The target was glutathione reductase from Cyanobacteriota, possibly a single domain of it: MSMPVPSRPSGYRLGSGDAPVQIEVFIDLECPFSKKAWPTVLAVANHYESESVAITAHPIVLCDHRQSWDLTKAVVAIAGDDPQRAWQFMSHLYQHQPNYVQDAFDHKTRQDLWRLVSELAAKFDPAWETSDLAQQISDEEGSVASRAKASVRYAISRGVWSTPTIFINGSPVPELESSSTISDWQAVIDPML

The starting design was a 63-residue minibinder: MDEWEKLQREIIESYKEAIKERGGLSKEEKENAKEYLEDSLEYAEKNGLDAEPLEEFLKIIEF

A model of the two together, with the target as the first chain:
């Protein structure tokens, strides 16, 4: 069975597609280690010229992180074609991670999650029309769900089973961990420039 | 059917399709997947949560 070609590249890239250093960071919105890493990933993206270093963030869904499924679809819906908006919303979600991780939701319904996500989206961008967000998320045949499924397919094709996972120019970089500092990242990146 | 079960089965089906399309998992990938699933199953049992979809997926990974 042949793999269907997705309608757009996976992930959300900041920086130039022509940059000689292409970083990919796979993250999960429920993962505490992804949350821990995220401020440093932002700092790296802001430190380098966009023509020198590009970073693609891949919000994926680990197989046991059920709330991440609907949250990733929310990122797709809110971002549209704007990678920077995707990164900003993911930052907003990580600030609220205690409200949606598994122990917060052991006794809540999926409808409770849709209400929370709609509330978070409205706080993120009060001017954006959020009234249809729950409907978009719940529609498993829609484009939002299709994009979330594609992110899982891409992660599996790359052998990604944990988050955060970092590649630079297509090669895994396991020495960069959730606790790595911006100096640790610079030590890997700077020799390549 | 419970909305959480429907959601969990959709995630698992996406994984099954992706694994089939790439031709399976390496030994290391199977071991990593088992560790994730076993931790999740232990959590679900401890907290009285439905674990059946993840149990079914674990059996598939072991093949």
């Amino acid at each position: 069975m042949s793999m269907p070609v997705p309608s757009r590249p996976s992930g959300y890239r900041l920086g130039s597609g022509d940059a000689p250093v292409q970083i990919e960071v796979f993250i999960d919105l429920e993962c505490p280690f992804s949350k821990k890493a995220w401020p440093t990933v932002l700092a790296v993206a802001n430190h380098y010229e966009s023509e020198s270093v590009a970073i693609t963030a891949h919000p994926i869904v680990l197989c046991d992180h059920r709330q991440s499924w609907d949250l990733t679809k929310a990122v797709v819906a809110i971002a549209g074609d704007d990678p920077q908006r995707a990164w900003q919303f993911m930052s907003h979600l990580y600030q609220h991670q205690p409200n949606y991780v598994q122990d917060a939701f052991d006794h809540k319904t999926r409808q409770d999650l849709w209400r929370l996500v709609s509330e978070l989206a409205a706080k993120f961008d009060p001017a954006w029309e959020t009234s249809d967000l729950a409907q978009q998320i719940s529609d498993e045949e829609g484009s939002v769900a299709s994009r979330a499924k594609a992110s899982v397919r891409y992660a599996i094709s790359r052998g990604v089973w944990s988050t955060p996972t970092i590649f630079i120019n297509g090669s895994p970089v396991p020495e960069l961990e959730s606790s790595s500092t911006i100096s640790d990242w610079q030590a890997v990146i700077d020799p390549m420039l | 059917m419970d909305e959480w079960e429907k959601l969990q089965r959709e995630i698992i089906e996406s994984y099954k399709e992706a694994i089939k399309e790439r031709g399976g998992l390496s030994k290391e990938e199977k071991e990593n997947a088992k560790e994730y699933l076993e931790d999740s199953l232990e959590y679900a049992e401890k907290n009285g949560l439905d674990a059946e979809p993840l149990e079914e997926f674990l059996k598939i990974i072991e093949f």

The site ran from the target's Arg110, past Trp69 and the Val61–Asp64 loop, to Arg153, Ile156 and Trp161. The binder laid its first helix along this surface, while its second helix met the loop and reached target Gln102 and Asp106. All structures and binding effects described here were computed, not measured.

The first mutant, Glu29Gln with Tyr43Asn, was a far poorer predicted binder than the starting design, which remained the reference. In helix 2, Gln29 settled against target Trp161. Asn43 hydrogen-bonded to target Gln102 but gave up the tyrosine's packing and its hydrogen bond to target Asp106. The binder also shifted. Losing the ring may have been costly, but the mutations were not tested separately.

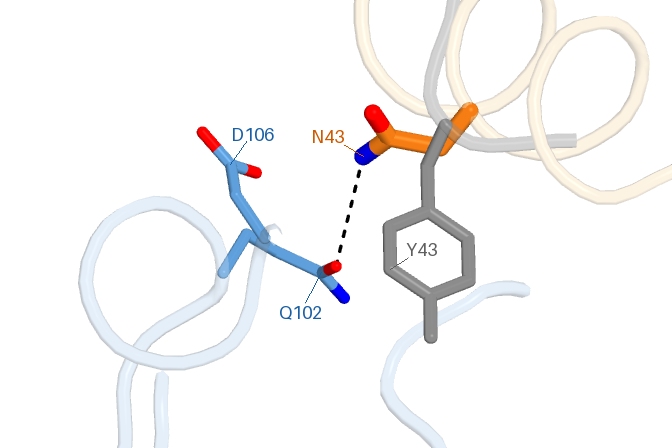
Tyr43Asn near target Gln102 and Asp106, with the old binder laid onto the new pose, the old side chain gray, the new one orange and target residues blue. Only one of the repeated predictions is pictured each time, with dashes for its possible hydrogen bonds; a bond that most other predictions lack is treated as absent in the text.

Glu10Lys was predicted to impair binding severely. Glu10, in helix 1, had sat close to target Glu140, so reversing its charge might have relieved a repulsion. Yet the mutant could not be placed reliably on the target, and the old contacts did not explain why.

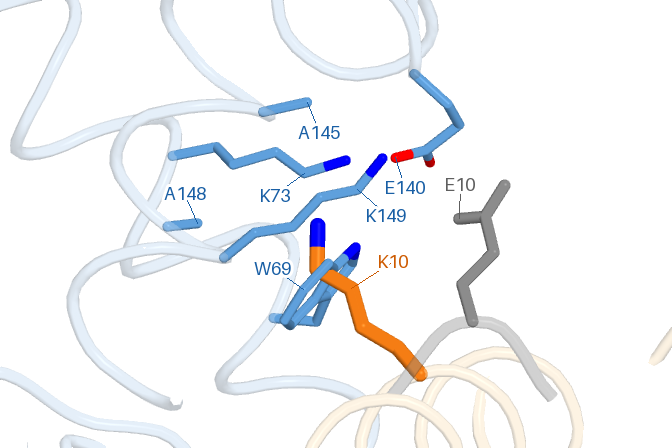
Glu10Lys laid onto the earlier pose, near target Trp69, Lys73, Glu140 and Lys149.

Ala18Arg with Arg22Thr gave a large predicted loss, again without a dependable pose. In helix 1, Ala18 had rested on target Arg153 and Ile156, and Arg22 had hydrogen-bonded to the latter's backbone. A bulky cation beside that target arginine could have been responsible, as could a threonine too short to reach the backbone.

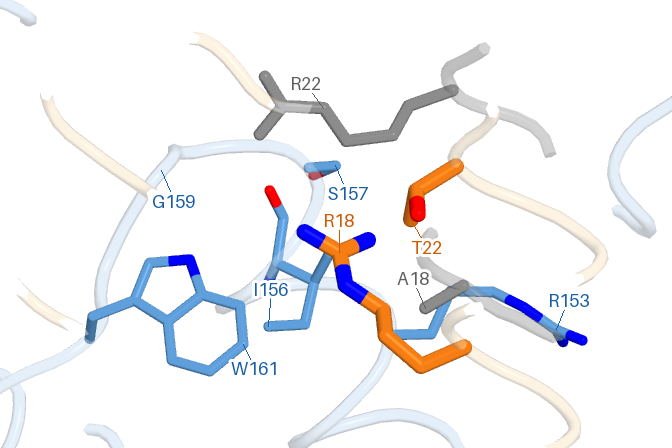
Ala18Arg and Arg22Thr laid onto the earlier pose, near target Arg153, Ile156 and Trp161.

Ser14Glu with Asn32Ala was predicted to improve binding and became the reference. In helix 1, Ser14 had only grazed the target, whereas Glu14 lay against target Lys149, bringing an acid to a basic patch. Ala32, in helix 2, just brushed target Trp161. The glutamate seemed the likelier contributor, though no mutant isolated it.

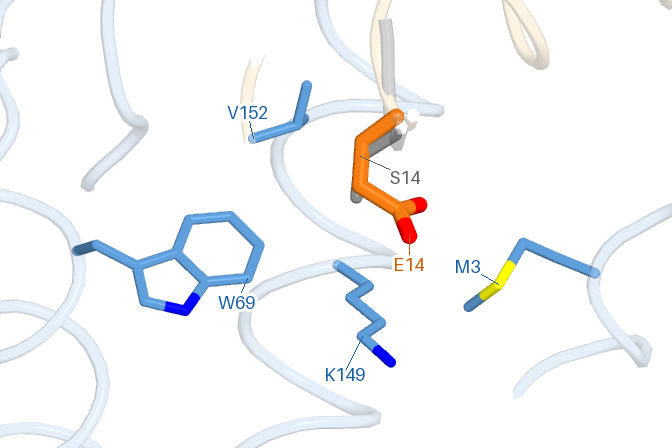
Ser14Glu with target Met3, Trp69, Lys149 and Val152.

Ala18Val brought a predicted gain and was carried forward. Valine kept the alanine's contacts with target Arg153 and Ile156 and added Ser157, suggesting that a compact nonpolar branch filled spare room. Elsewhere, binder Glu14 formed a salt bridge with target Lys149, and binder Tyr36 hydrogen-bonded to the backbone of target Cys63.

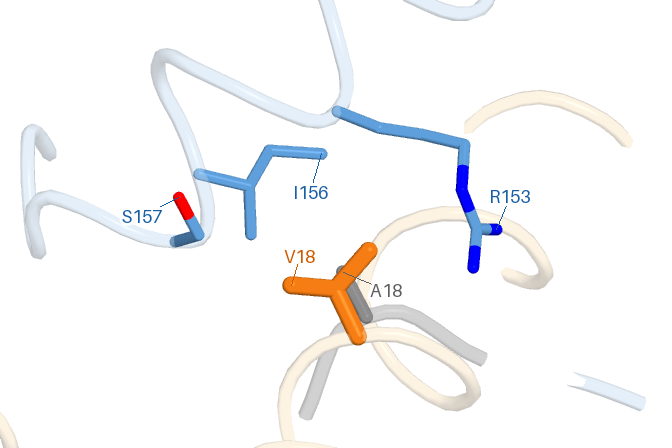
Ala18Val with target Arg153, Ile156 and Ser157.

Tyr15Arg was predicted to diminish binding relative to this new reference. From the middle of helix 1, the tyrosine had hydrogen-bonded to the backbone of target Val61 and lain against Cys63, Ile156 and Trp161. Arginine kept the contacts with target Ile156 and Trp161 but bonded to the Val160 backbone instead, and the binder moved. The ring probably suited this largely nonpolar patch better than a flexible cation did.

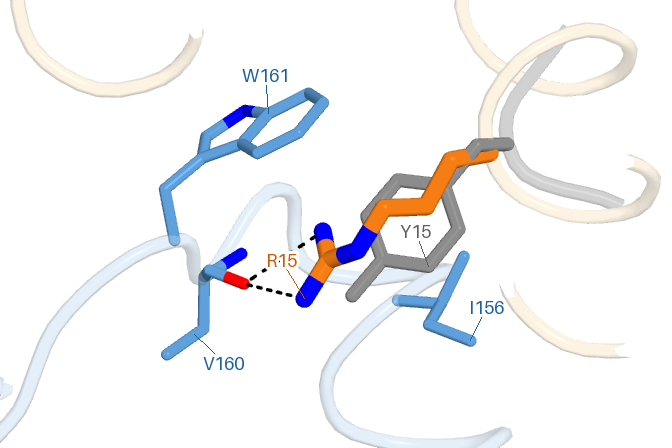
Tyr15Arg near target Ile156, Val160 and Trp161, with the old binder laid onto the new pose.

Combining Glu29Met and Ile61Val made a much poorer predicted binder. Position 29 only skimmed the target around Gly159 and Trp161, before and after, while position 61, in helix 3, lost a faint contact with that tryptophan. Such small changes did not account for the result.

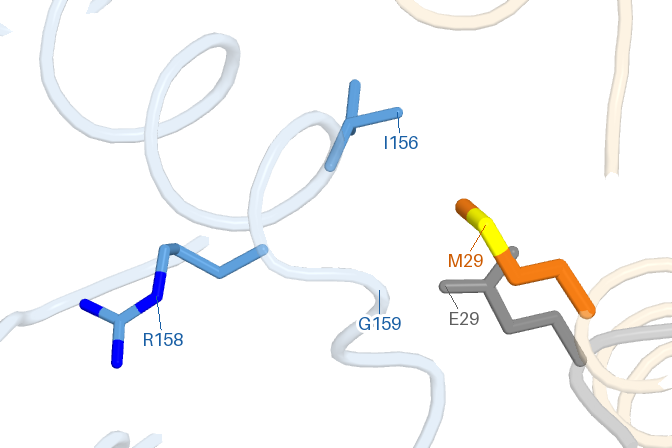
Glu29Met with target Ile156, Arg158 and Gly159.

For Trp4Asn with Phe57Met, the outcome was a predicted loss. Near the start of helix 1, Trp4 had nestled among target Arg66, Gln67, Phe105, Thr109, Arg110 and Leu113. Asparagine kept a hydrogen bond to the backbone of target Lys108 but packed only against Arg66. Met57, in helix 3, retained the phenylalanine's target partners, Cys63 and Trp161, although binder Tyr36 lost hydrogen bonds to the target loop. The missing indole was the obvious suspect, but either mutation could have contributed.

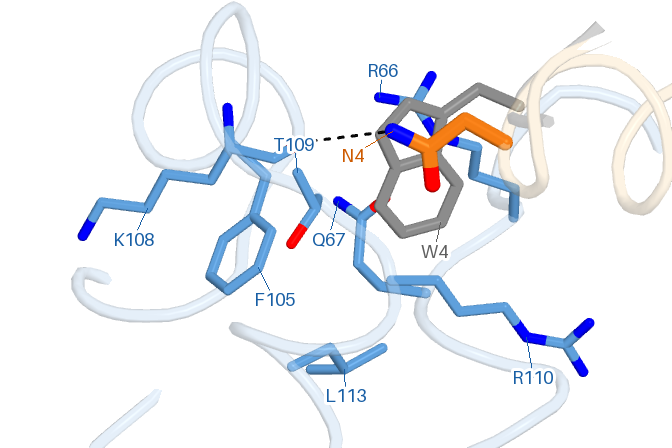
Trp4Asn among target Arg66, Gln67, Phe105, Lys108, Thr109, Arg110 and Leu113.

Glu3Trp with Tyr15Thr was predicted to diminish binding sharply, and no trustworthy pose emerged. Binder Glu3 had touched target Thr109 and Arg110, bonding to the latter's backbone. Tryptophan may have fitted badly there, and threonine was probably too short to span the patch that binder Tyr15 had covered.

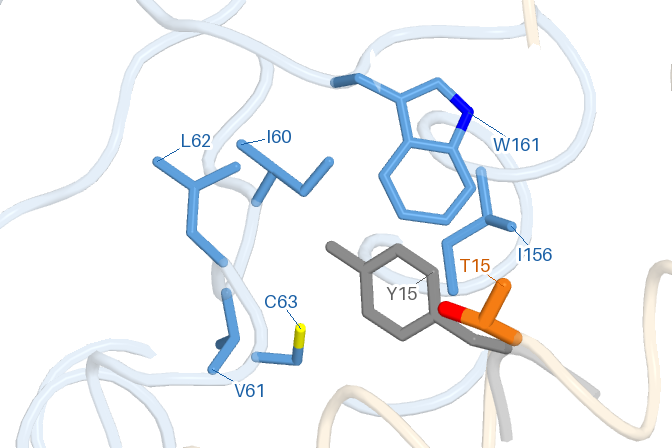
Tyr15Thr laid onto the earlier pose, near target Val61, Cys63, Ile156 and Trp161.

Leu25Ile left predicted binding essentially unchanged and was not kept. From the loop after helix 1, both isomers made only glancing contact with target Trp161, so their branching apparently mattered little.

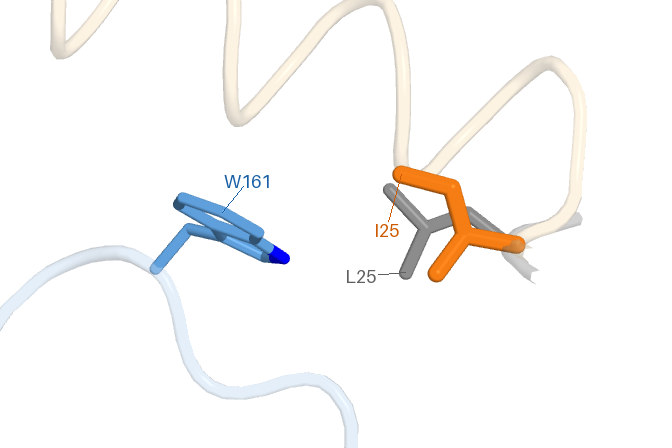
Leu25Ile beside target Trp161.

Glu10Lys, tried on the current reference, gave a comparable predicted binder and was not adopted. Binder Glu10 by now had no lasting contact with the target, and the lysine leaned on target Trp69 without evident benefit. The contrast with its effect on the starting design suggested that the intervening mutations had changed what this position tolerated.

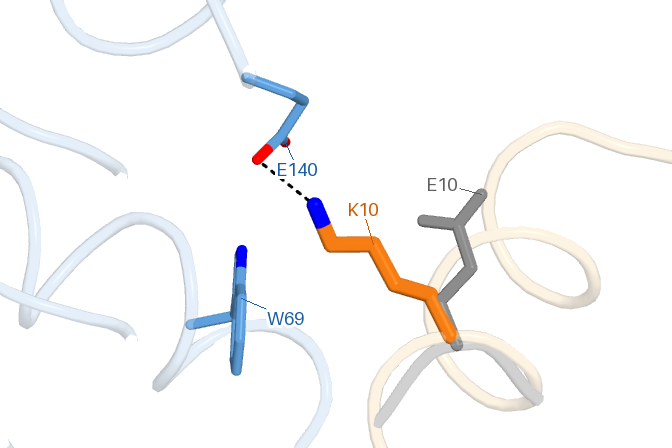
Glu10Lys with target Trp69 and Glu140.

Glu10Lys with Leu49Arg was predicted to boost binding, and both mutations entered the reference. Lys10 again met target Trp69. In the loop after helix 2, Arg49 preserved the leucine's contact with target Gln102 and added salt bridges to Asp103 and Asp106. Since Glu10Lys alone had been neutral, pairing arginine with this acidic patch probably supplied the gain, although the mutations may have cooperated.

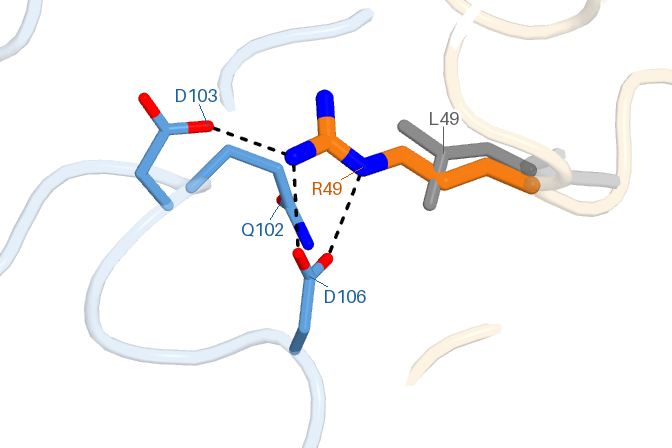
Leu49Arg with target Gln102, Asp103 and Asp106.

Gln8Glu with Tyr15Arg produced a large predicted loss against that reference. In helix 1, Gln8 had hydrogen-bonded to the backbone of target Cys63. Glutamate, which lacks the amide's donor group, paired with target Arg66 instead. Arg15 kept the tyrosine's partners, but binder Tyr36 no longer packed against target Asp64 or Trp161. The new salt bridge evidently did not compensate for the other changes.

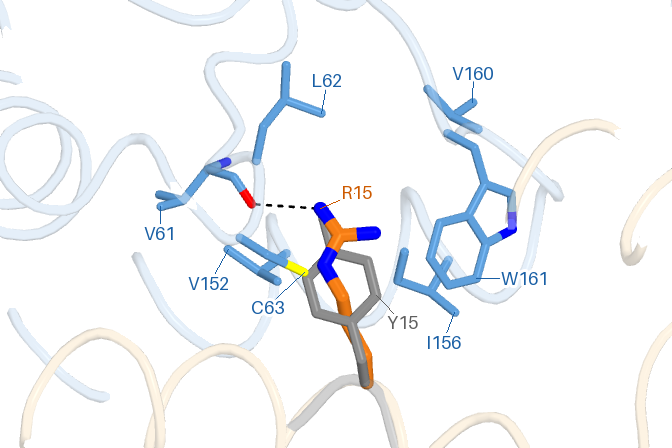
Tyr15Arg with target Val61, Cys63, Ile156 and Trp161.

Tyr15Arg alone was a poorer predicted binder than the same reference. Arginine again reproduced the tyrosine's contacts, including the bond to target Val61, while binder Tyr36 lost its packing against target Asp64. The contacts thus explained little, though a rigid ring may have fitted the same neighbours more snugly. The milder loss implied that Gln8Glu had added harm in the double mutant.

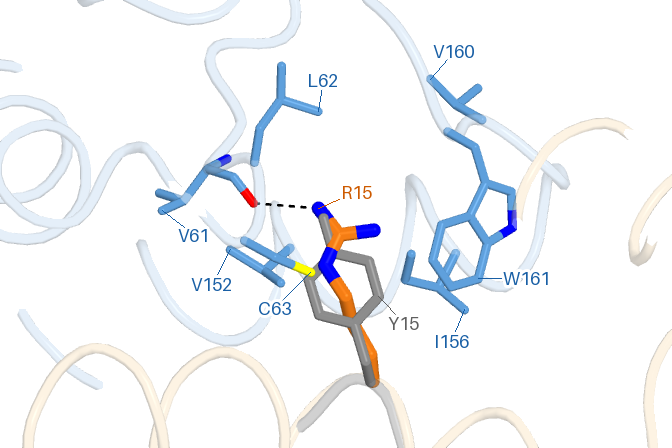
Tyr15Arg amid target Val61, Leu62, Cys63, Ile156 and Trp161.

Glu14Tyr with Glu21His was predicted to impair binding greatly and left the pose uncertain. Binder Glu14 had formed salt bridges with target Lys149 and Arg153, and binder Glu21 with that same arginine. Removing both acids presumably spoiled the charge match along helix 1, although the tyrosine's bulk may also have mattered.

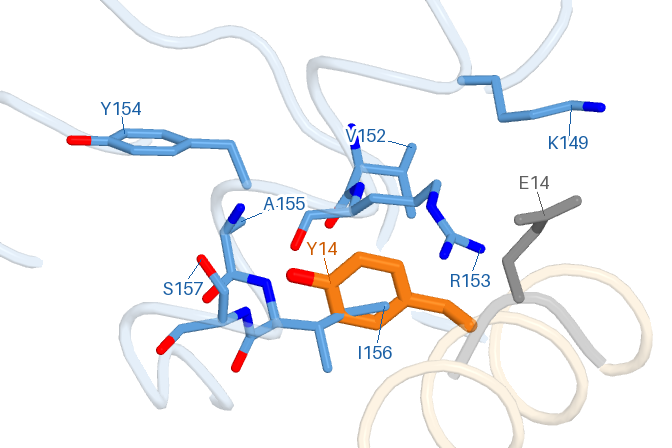
Glu14Tyr laid onto the earlier pose, near target Lys149, Val152, Arg153 and Ile156.

Lys20Ala with Ser40Ala made no appreciable difference to predicted binding, so the reference stood. Binder position 20 did not engage the target in either form. In helix 2, Ala40 still rested on target Asp64 without the serine's hydrogen bond, which therefore seemed dispensable.

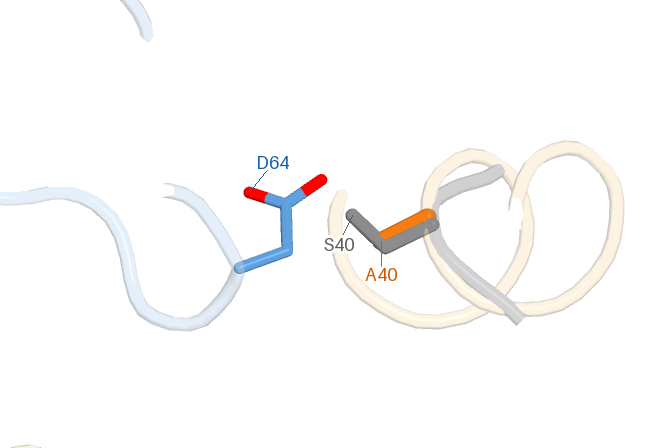
Ser40Ala beside target Asp64.

The best design, a far better predicted binder than the start, carried Glu10Lys, Ser14Glu, Ala18Val, Asn32Ala and Leu49Arg: MDEWEKLQRKIIEEYKEVIKERGGLSKEEKEAAKEYLEDSLEYAEKNGRDAEPLEEFLKIIEF

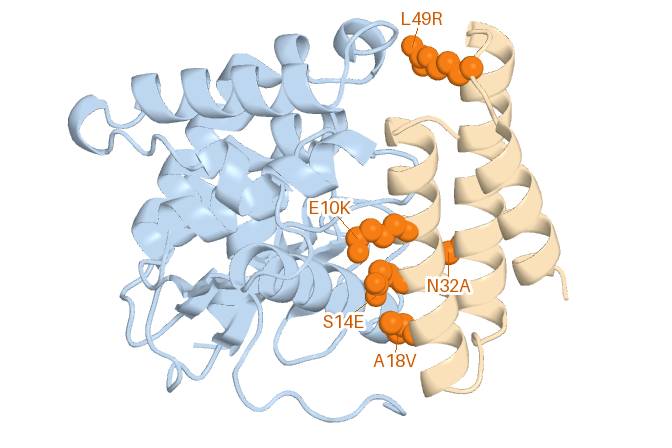
The final complex, with the target pale blue, the binder pale orange and side chains that differ from the start as orange spheres.

Overall, the predictions favored a binder anchored through helix 1, with Trp4 in the pocket between target Arg66 and Arg110 and Tyr15 reaching from target Val61 to Trp161. Between these aromatic residues, binder Gln8 bonded to the target backbone, and binder Leu7 and Ile11, never varied, supplied nonpolar packing. Binder Tyr36, also never varied, held the target loop from helix 2. Position 18 did best with a compact hydrophobe, valine. The favored charges complemented the target's, with acids at binder positions 14 and 21 facing Lys149 and Arg153, and arginine at 49 facing Asp103 and Asp106.

The models tolerated the substitutions tried at binder positions 20, 25 and 40, while the effect of lysine at 10 depended on the background. They argued against arginine at 15 and, on the less direct evidence of paired mutations, against shrinking Trp4, Tyr15 or Tyr43, placing an acid at 8 or a bulky cation at 18, and removing the acids at 14 and 21.